Researcher: The target is Abl-interactor 2a: MAELQMLLEEEIPAGRRALLDSYHNLDRVAEYCENNYIQAADKQRALEETKAYTTQSLASVAYLINTLANNVLQMLDIQASQLRLECYFCKLA
The starting binder is: DPFDDFFDALAIFADDDDFQKAADDLMKAMKKFMDDPPSPKNAKKLAKSAKKLVKAFDKKLDELLN

Predicted complex (target, then binder):
């Protein structure tokens, strides 16, 4: 019960906020990479930075989605177990 | 590709057509970005595909919570 409350009230909302931040960061990185290439004296270095920053931003998104998905699976497992226990106790009555 | 395992793991969440399409589009955009020489154009396309996946995922999550 306390674990379910922490997931619903703290961990999942925090994960959603982090994921929304990563959504906006994808735009900032793409815009930065575009402008960096246009203005760069060393075009090859600018393209290497585009690959690095783009990969980093996607790895962050993948990590946040994976973390959030695991928290949701844990929430669903706890809810299913609670329902099974409630059904069992109703039958005993 | 390290992201292939990630998308495969999420397939069990997604009986939603919009999520599955967004995941497929992102996988294709990621492969193109990794296979081609780096370019800001391909990075922008990949970012757009990732944004669609994030939005589809959060929409499904909102349905589960509300």
């Amino acid at each position: 019960m306390a674990e379910l409350q922490m997931l619903l009230e703290e961990e999942i909302p925090a994960g959603r906020r982090a994921l929304l931040d990563s959504y906006h960061n994808l735009d900032r990185v793409a815009e930065y990479c575009e402008n960096n290439y246009i203005q760069a004296a060393d075009k090859q270095r600018a393209l290497e930075e585009t690959k690095a920053y783009t990969t980093q931003s996607l790895a962050s998104v993948a990590y946040l989605i994976n973390t959030l998905a695991n928290n949701v699976l844990q929430m669903l497992d706890i809810q299913a177990s609670q329902l099974r226990l409630e059904c069992y106790f109703c039958k005993l009555a | 590709d390290p992201f292939d395992d990630f998308f495969d793991a999420l397939a069990i969440f997604a009986d939603d057509d919009d999520f599955q399409k967004a995941a497929d589009d992102l996988m294709k955009a990621m492969k193109k970005f990794m296979d081609d020489p780096p370019s800001p154009k391909n990075a922008k396309k990949l970012a757009k595909s990732a944004k669609k996946l994030v939005k589809a995922f959060d929409k499904k999550l909102d349905e589960l919570l509300n």

Modeller: All structures and binding effects here are computed, not measured.

Researcher: The first round is F57Y, in the binder's third helix, where the phenylalanine touches target L19, I65, L68 and A69.

Modeller: Predicted affinity increases, making this the running best. Tyrosine keeps target I65 and L68, while binder F6 gains a backbone hydrogen bond to target N66. The ring probably preserves nonpolar packing, but the added hydroxyl has no evident partner to explain the gain.

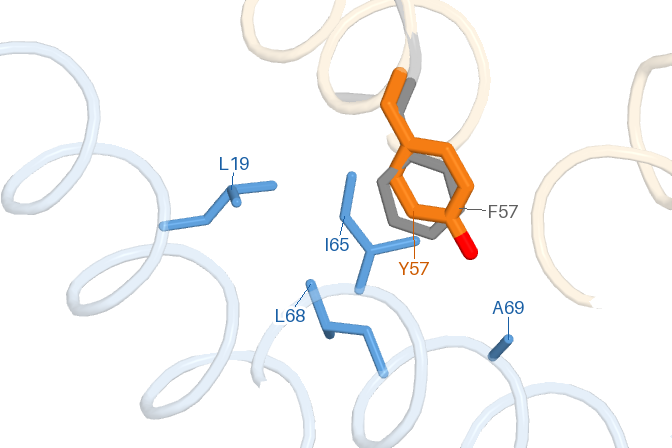
F57Y beside target L19, I65, L68 and A69, with the old side chain gray, the new one orange and target residues blue. Here and below, any dashes link polar atoms that lie close in one sampled model; the text counts only contacts that most of the models share.

Researcher: What about M34I with P38I? Binder M34 has no steady target contact, and P38, in a loop, rests against target L47 and K51.

Modeller: Together they bring a large predicted loss. I34 stays off the target, and I38 retains only target L47. Proline's rigidity may matter to the loop, though this pair cannot separate the causes.

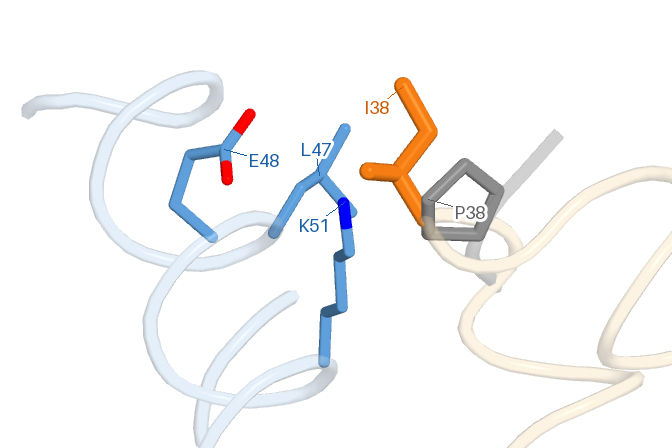
P38I with target L47, E48 and K51.

Researcher: Next come V54A and D58A. The valine meets target L19, Y23 and V61; the aspartate forms a salt bridge with target R16.

Modeller: The pair is predicted to be very damaging. A54 keeps only target L19. A58 touches target R16 and L20, with a backbone hydrogen bond to R16, but cannot pair with its charge. Lost packing, the lost bridge or both could be responsible.

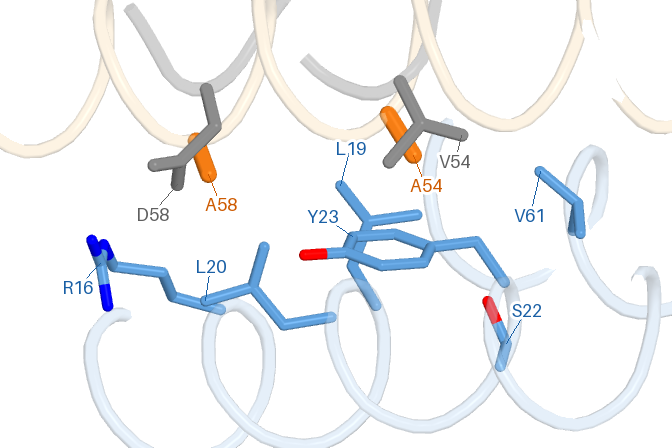
V54A and D58A near target R16, L19, Y23 and V61.

Researcher: And Y57I, replacing the ring against target I65 and L68?

Modeller: Predicted affinity decreases sharply. Isoleucine touches target L19 and I65 but misses L68, and binder F3 loses its hold on the target. Since phenylalanine and tyrosine both reach L68, this site seems to suit a long aromatic side chain.

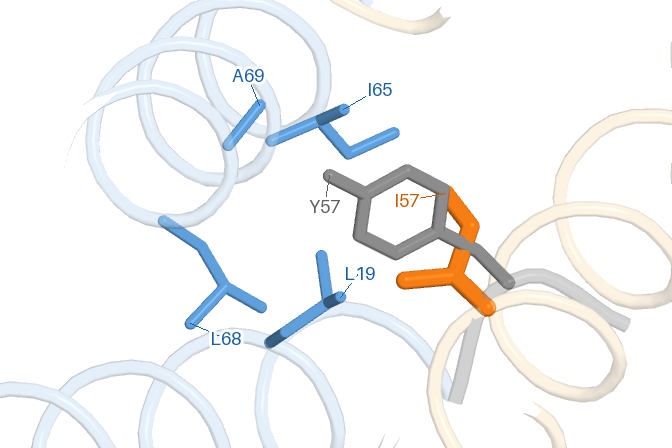
Y57I with target L19, I65, L68 and A69.

Researcher: How about A43L and L61F? The alanine touches target T54, and the leucine lies against target R16, L68 and V72.

Modeller: They are expected to hurt badly. The binder has no reliable placement, so new contacts cannot be read. Both side chains grow, and crowding at either site is plausible.

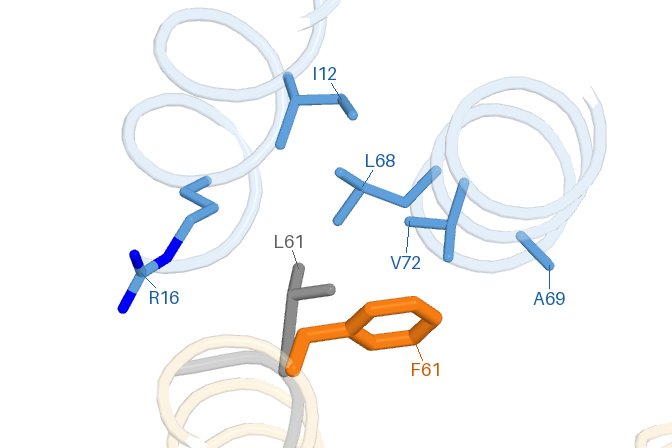
L61F laid onto the earlier design's pose, near target R16, L68 and V72.

Researcher: Now F6A with L64R. F6, in the first helix, contacts target A62 and I65 besides its backbone bond to N66. Binder L64 only grazes target V72 and L76.

Modeller: The predicted loss is large. A6 keeps the same partners, and R64 just brushes target L76. A smaller packing surface and a charge beside nonpolar residues could each contribute.

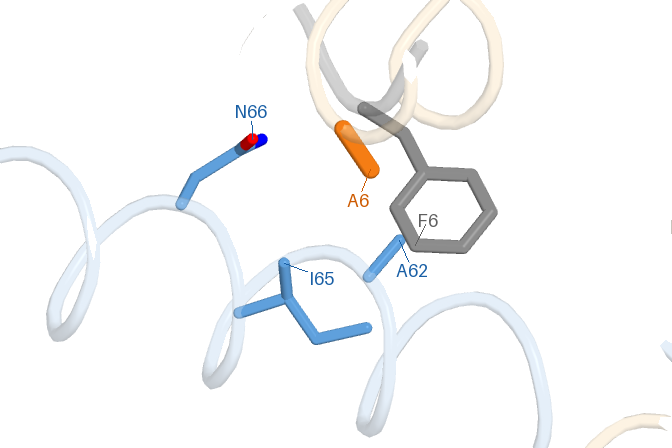
F6A with target A62, I65 and N66.

Researcher: What does M30A do? That second-helix methionine leans on target L58.

Modeller: It is predicted to be very harmful. Alanine makes no steady contact, and binder F3 and F6 lose interactions too. Methionine may therefore brace the first helix as well as cover the target.

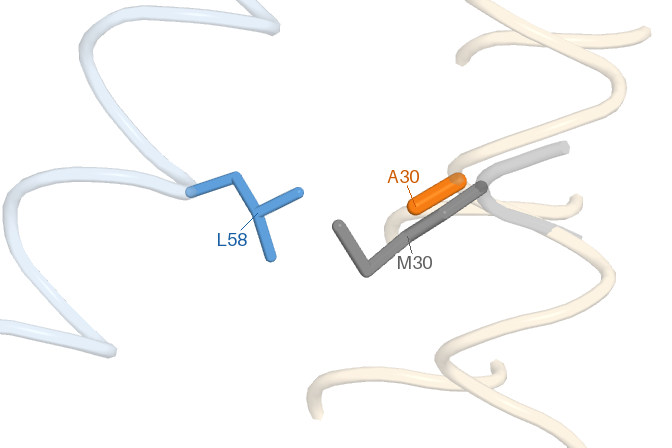
M30A beside target L58.

Researcher: Take L46G and K55E, where the leucine touches target L58 and the lysine target Y23.

Modeller: Predicted affinity falls. E55 stays against target Y23 and adds a hydrogen bond, but G46 hardly reaches target L58, and binder M30 loses it too. Glycine removes packing and can loosen a helix, though the charge reversal may share the blame.

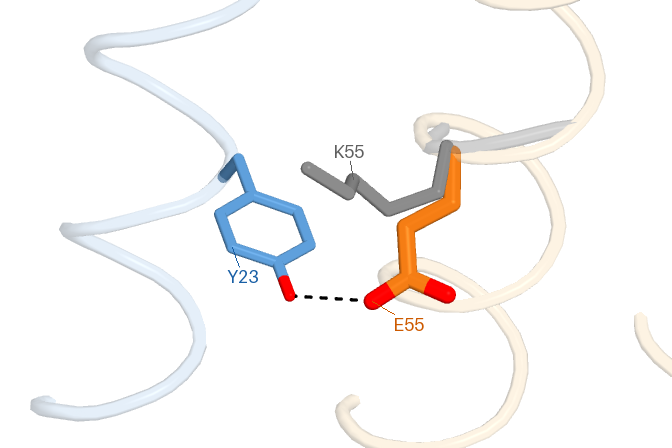
K55E beside target Y23.

Researcher: What if F6I replaces the ring at target A62, I65 and N66?

Modeller: That is expected to hurt a great deal. Isoleucine still meets target A62 and I65, but the backbone bond to N66 disappears. Its branching close to the backbone may fit poorly here.

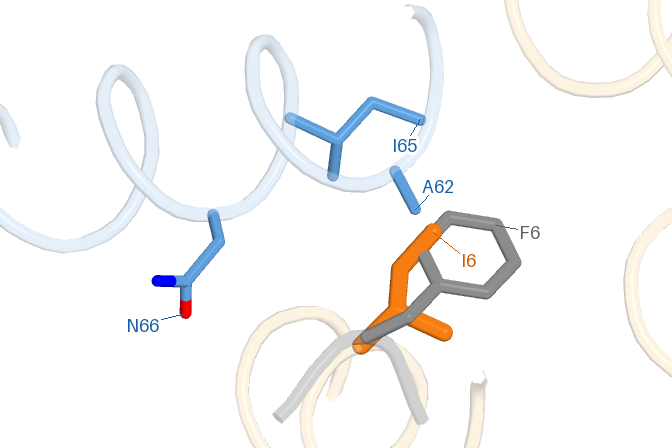
F6I with target A62, I65 and N66.

Researcher: And L61S, at the leucine touching target R16, L68 and V72?

Modeller: Predicted affinity drops steeply, and the binder's position becomes too uncertain to assign contacts. A small polar serine probably cannot fill this largely nonpolar site.

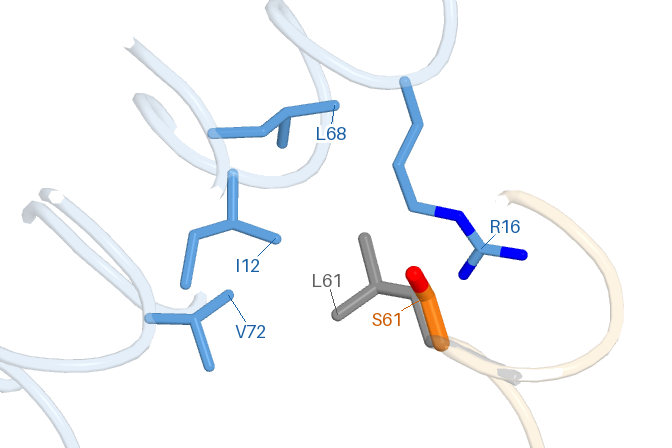
L61S laid onto the earlier design's pose, near target R16, L68 and V72.

Researcher: How does P38I fare alone, replacing the proline against target L47 and K51?

Modeller: It is predicted to be highly damaging even without M34I. Isoleucine again keeps only target L47, while binder P37 takes over K51. That shift suggests P38 sets the loop's shape.

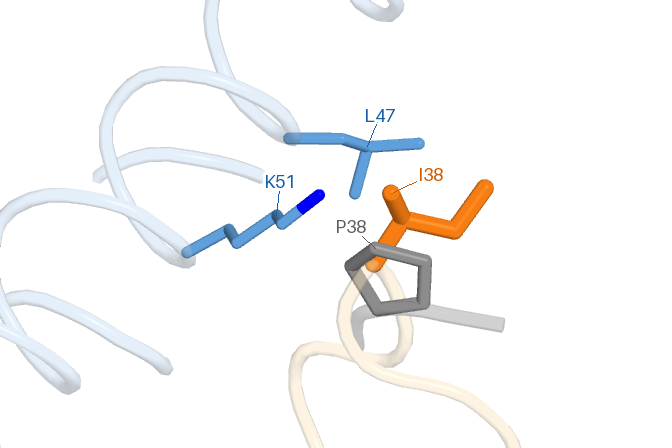
P38I with target L47 and K51.

Researcher: And F6A alone, removing the ring beside target A62, I65 and N66?

Modeller: There is a predicted loss, milder than with L64R included. Alanine touches target I65 and N66 but loses A62 and the backbone bond. Since isoleucine fares worse still, shape seems to matter beyond bulk.

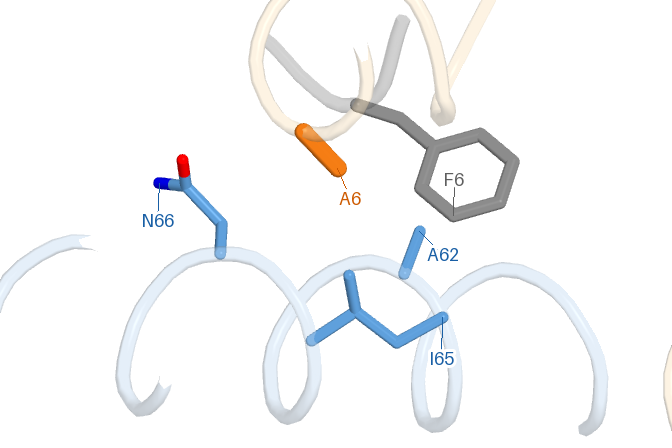
F6A near target A62, I65 and N66.

Researcher: Next are P2A and L61I. The proline's backbone hydrogen bonds to target N66, and the leucine contacts target R16, L68 and V72.

Modeller: This combination is predicted to be harmful. A2 has no steady contact, and I61 keeps target R16 and V72 but not L68. Leucine's shape may fit better, although the missing backbone bond could also account for it.

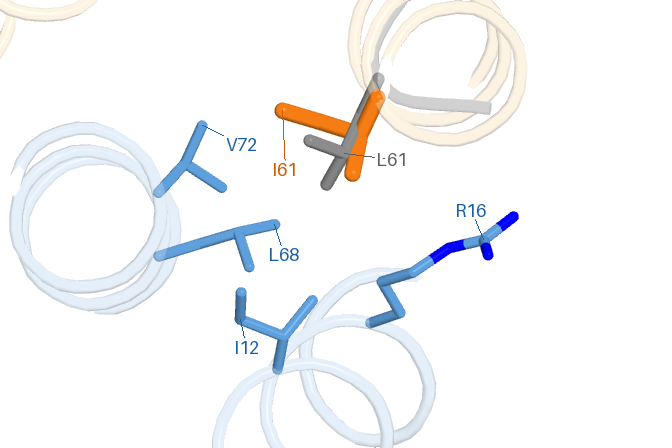
L61I near target R16, L68 and V72.

Researcher: What about K44R with V54I? The lysine forms a salt bridge with target E34, and the valine meets target L19, Y23 and V61.

Modeller: They are predicted to be advantageous, and both join F57Y in the running best. R44 bridges target D27 and E34 and touches A30, while I54 keeps valine's partners. Arginine's broad charged group may span the acids better, and isoleucine may fill its site more fully, but neither is tested alone.

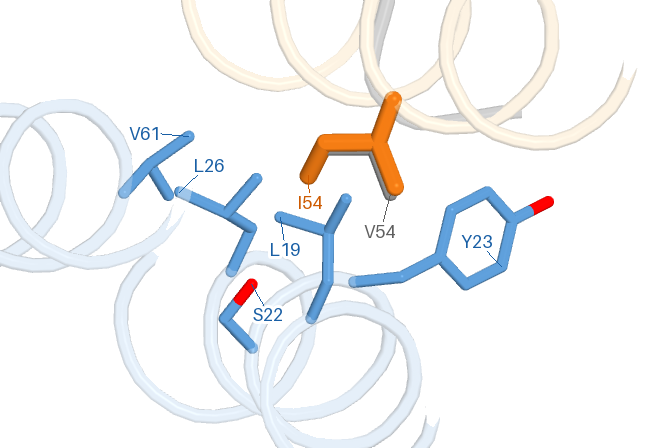
V54I with target L19, Y23 and V61.

Researcher: Now F6I with A43L. The phenylalanine contacts target A62, I65 and N66, and the alanine target T54.

Modeller: Predicted affinity decreases greatly. I6 keeps only target A62, L43 meets target A30 and C33 instead, and binder R44 loses its bridge to target D27. Leucine may crowd its neighbours, but F6I already carries a large predicted loss alone.

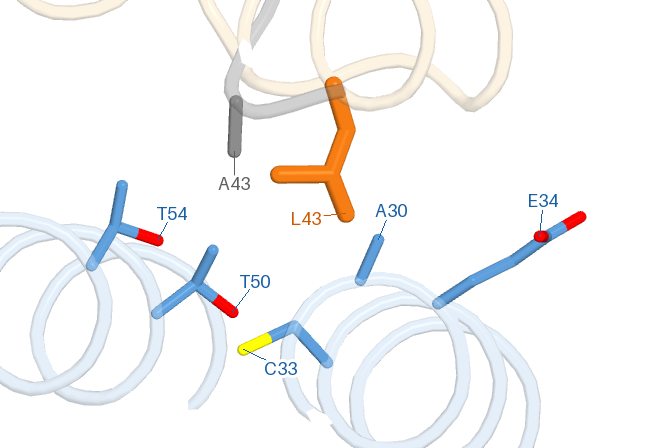
A43L near target A30, C33 and T54.

Researcher: And A9G with F33H? The alanine touches target N66, and the second-helix phenylalanine target K51 and T54.

Modeller: These are expected to hurt. G9 makes a backbone bond to target N66, while H33 keeps target K51 and hydrogen bonds to T54 and T55. The new bonds may not repay a more flexible helix or reduced nonpolar packing.

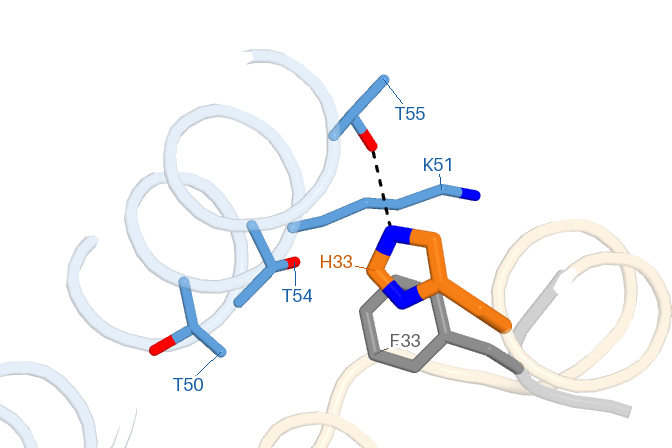
F33H with target K51, T54 and T55.

Researcher: What happens with A50M, where the alanine only skims target L26 and L58?

Modeller: It is predicted to be tolerated, with essentially no change, so the running best stays. Methionine reaches target L26, L58 and V61. There seems to be room for it, but the extra contacts bring no predicted gain.

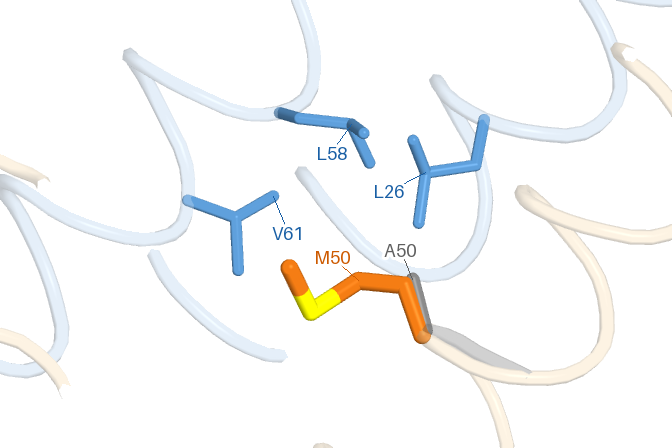
A50M with target L26, L58 and V61.

Researcher: Which design is best overall?

Modeller: The one carrying K44R, V54I and F57Y, with a large predicted gain over the start: DPFDDFFDALAIFADDDDFQKAADDLMKAMKKFMDDPPSPKNARKLAKSAKKLIKAYDKKLDELLN

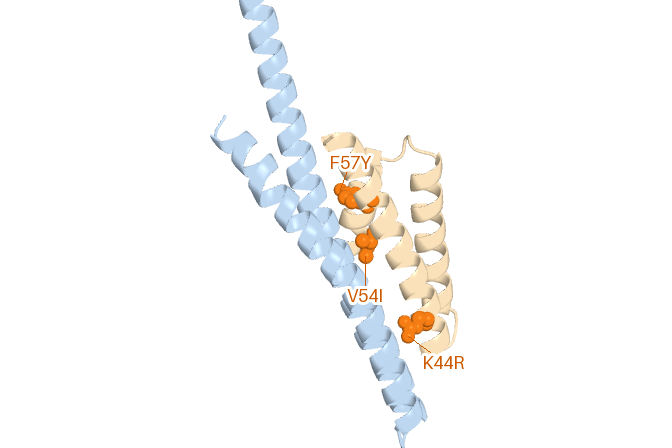
The final complex, with the target pale blue, the binder pale orange and the side chains changed from the start as orange spheres.

Researcher: So what does this target want from a binder?

Modeller: The predictions favor well-fitted nonpolar side chains along its helices, flanked by complementary charges. Single mutations give the firmest support: an aromatic at binder position 57, preferably tyrosine, against target I65 and L68; phenylalanine at 6 against target A62 and I65; leucine rather than serine at 61 against target L68 and V72; and proline at 38 in the loop. Methionine at 30 is also favored over alanine, though its target contact is absent from the final model.

Paired mutations suggest, less firmly, isoleucine at binder 54 against target L19, Y23 and V61, arginine at 44 facing target D27 and E34, and aspartate at 58 facing target R16. They also lean toward keeping binder F33 and L46.

The predictions disfavor shrinking these side chains or putting isoleucine at binder 6, 38 or 57, and they hint against glycine in the helices and extra bulk at 43 or 61. Added contacts alone, as at binder 50, need not raise predicted affinity.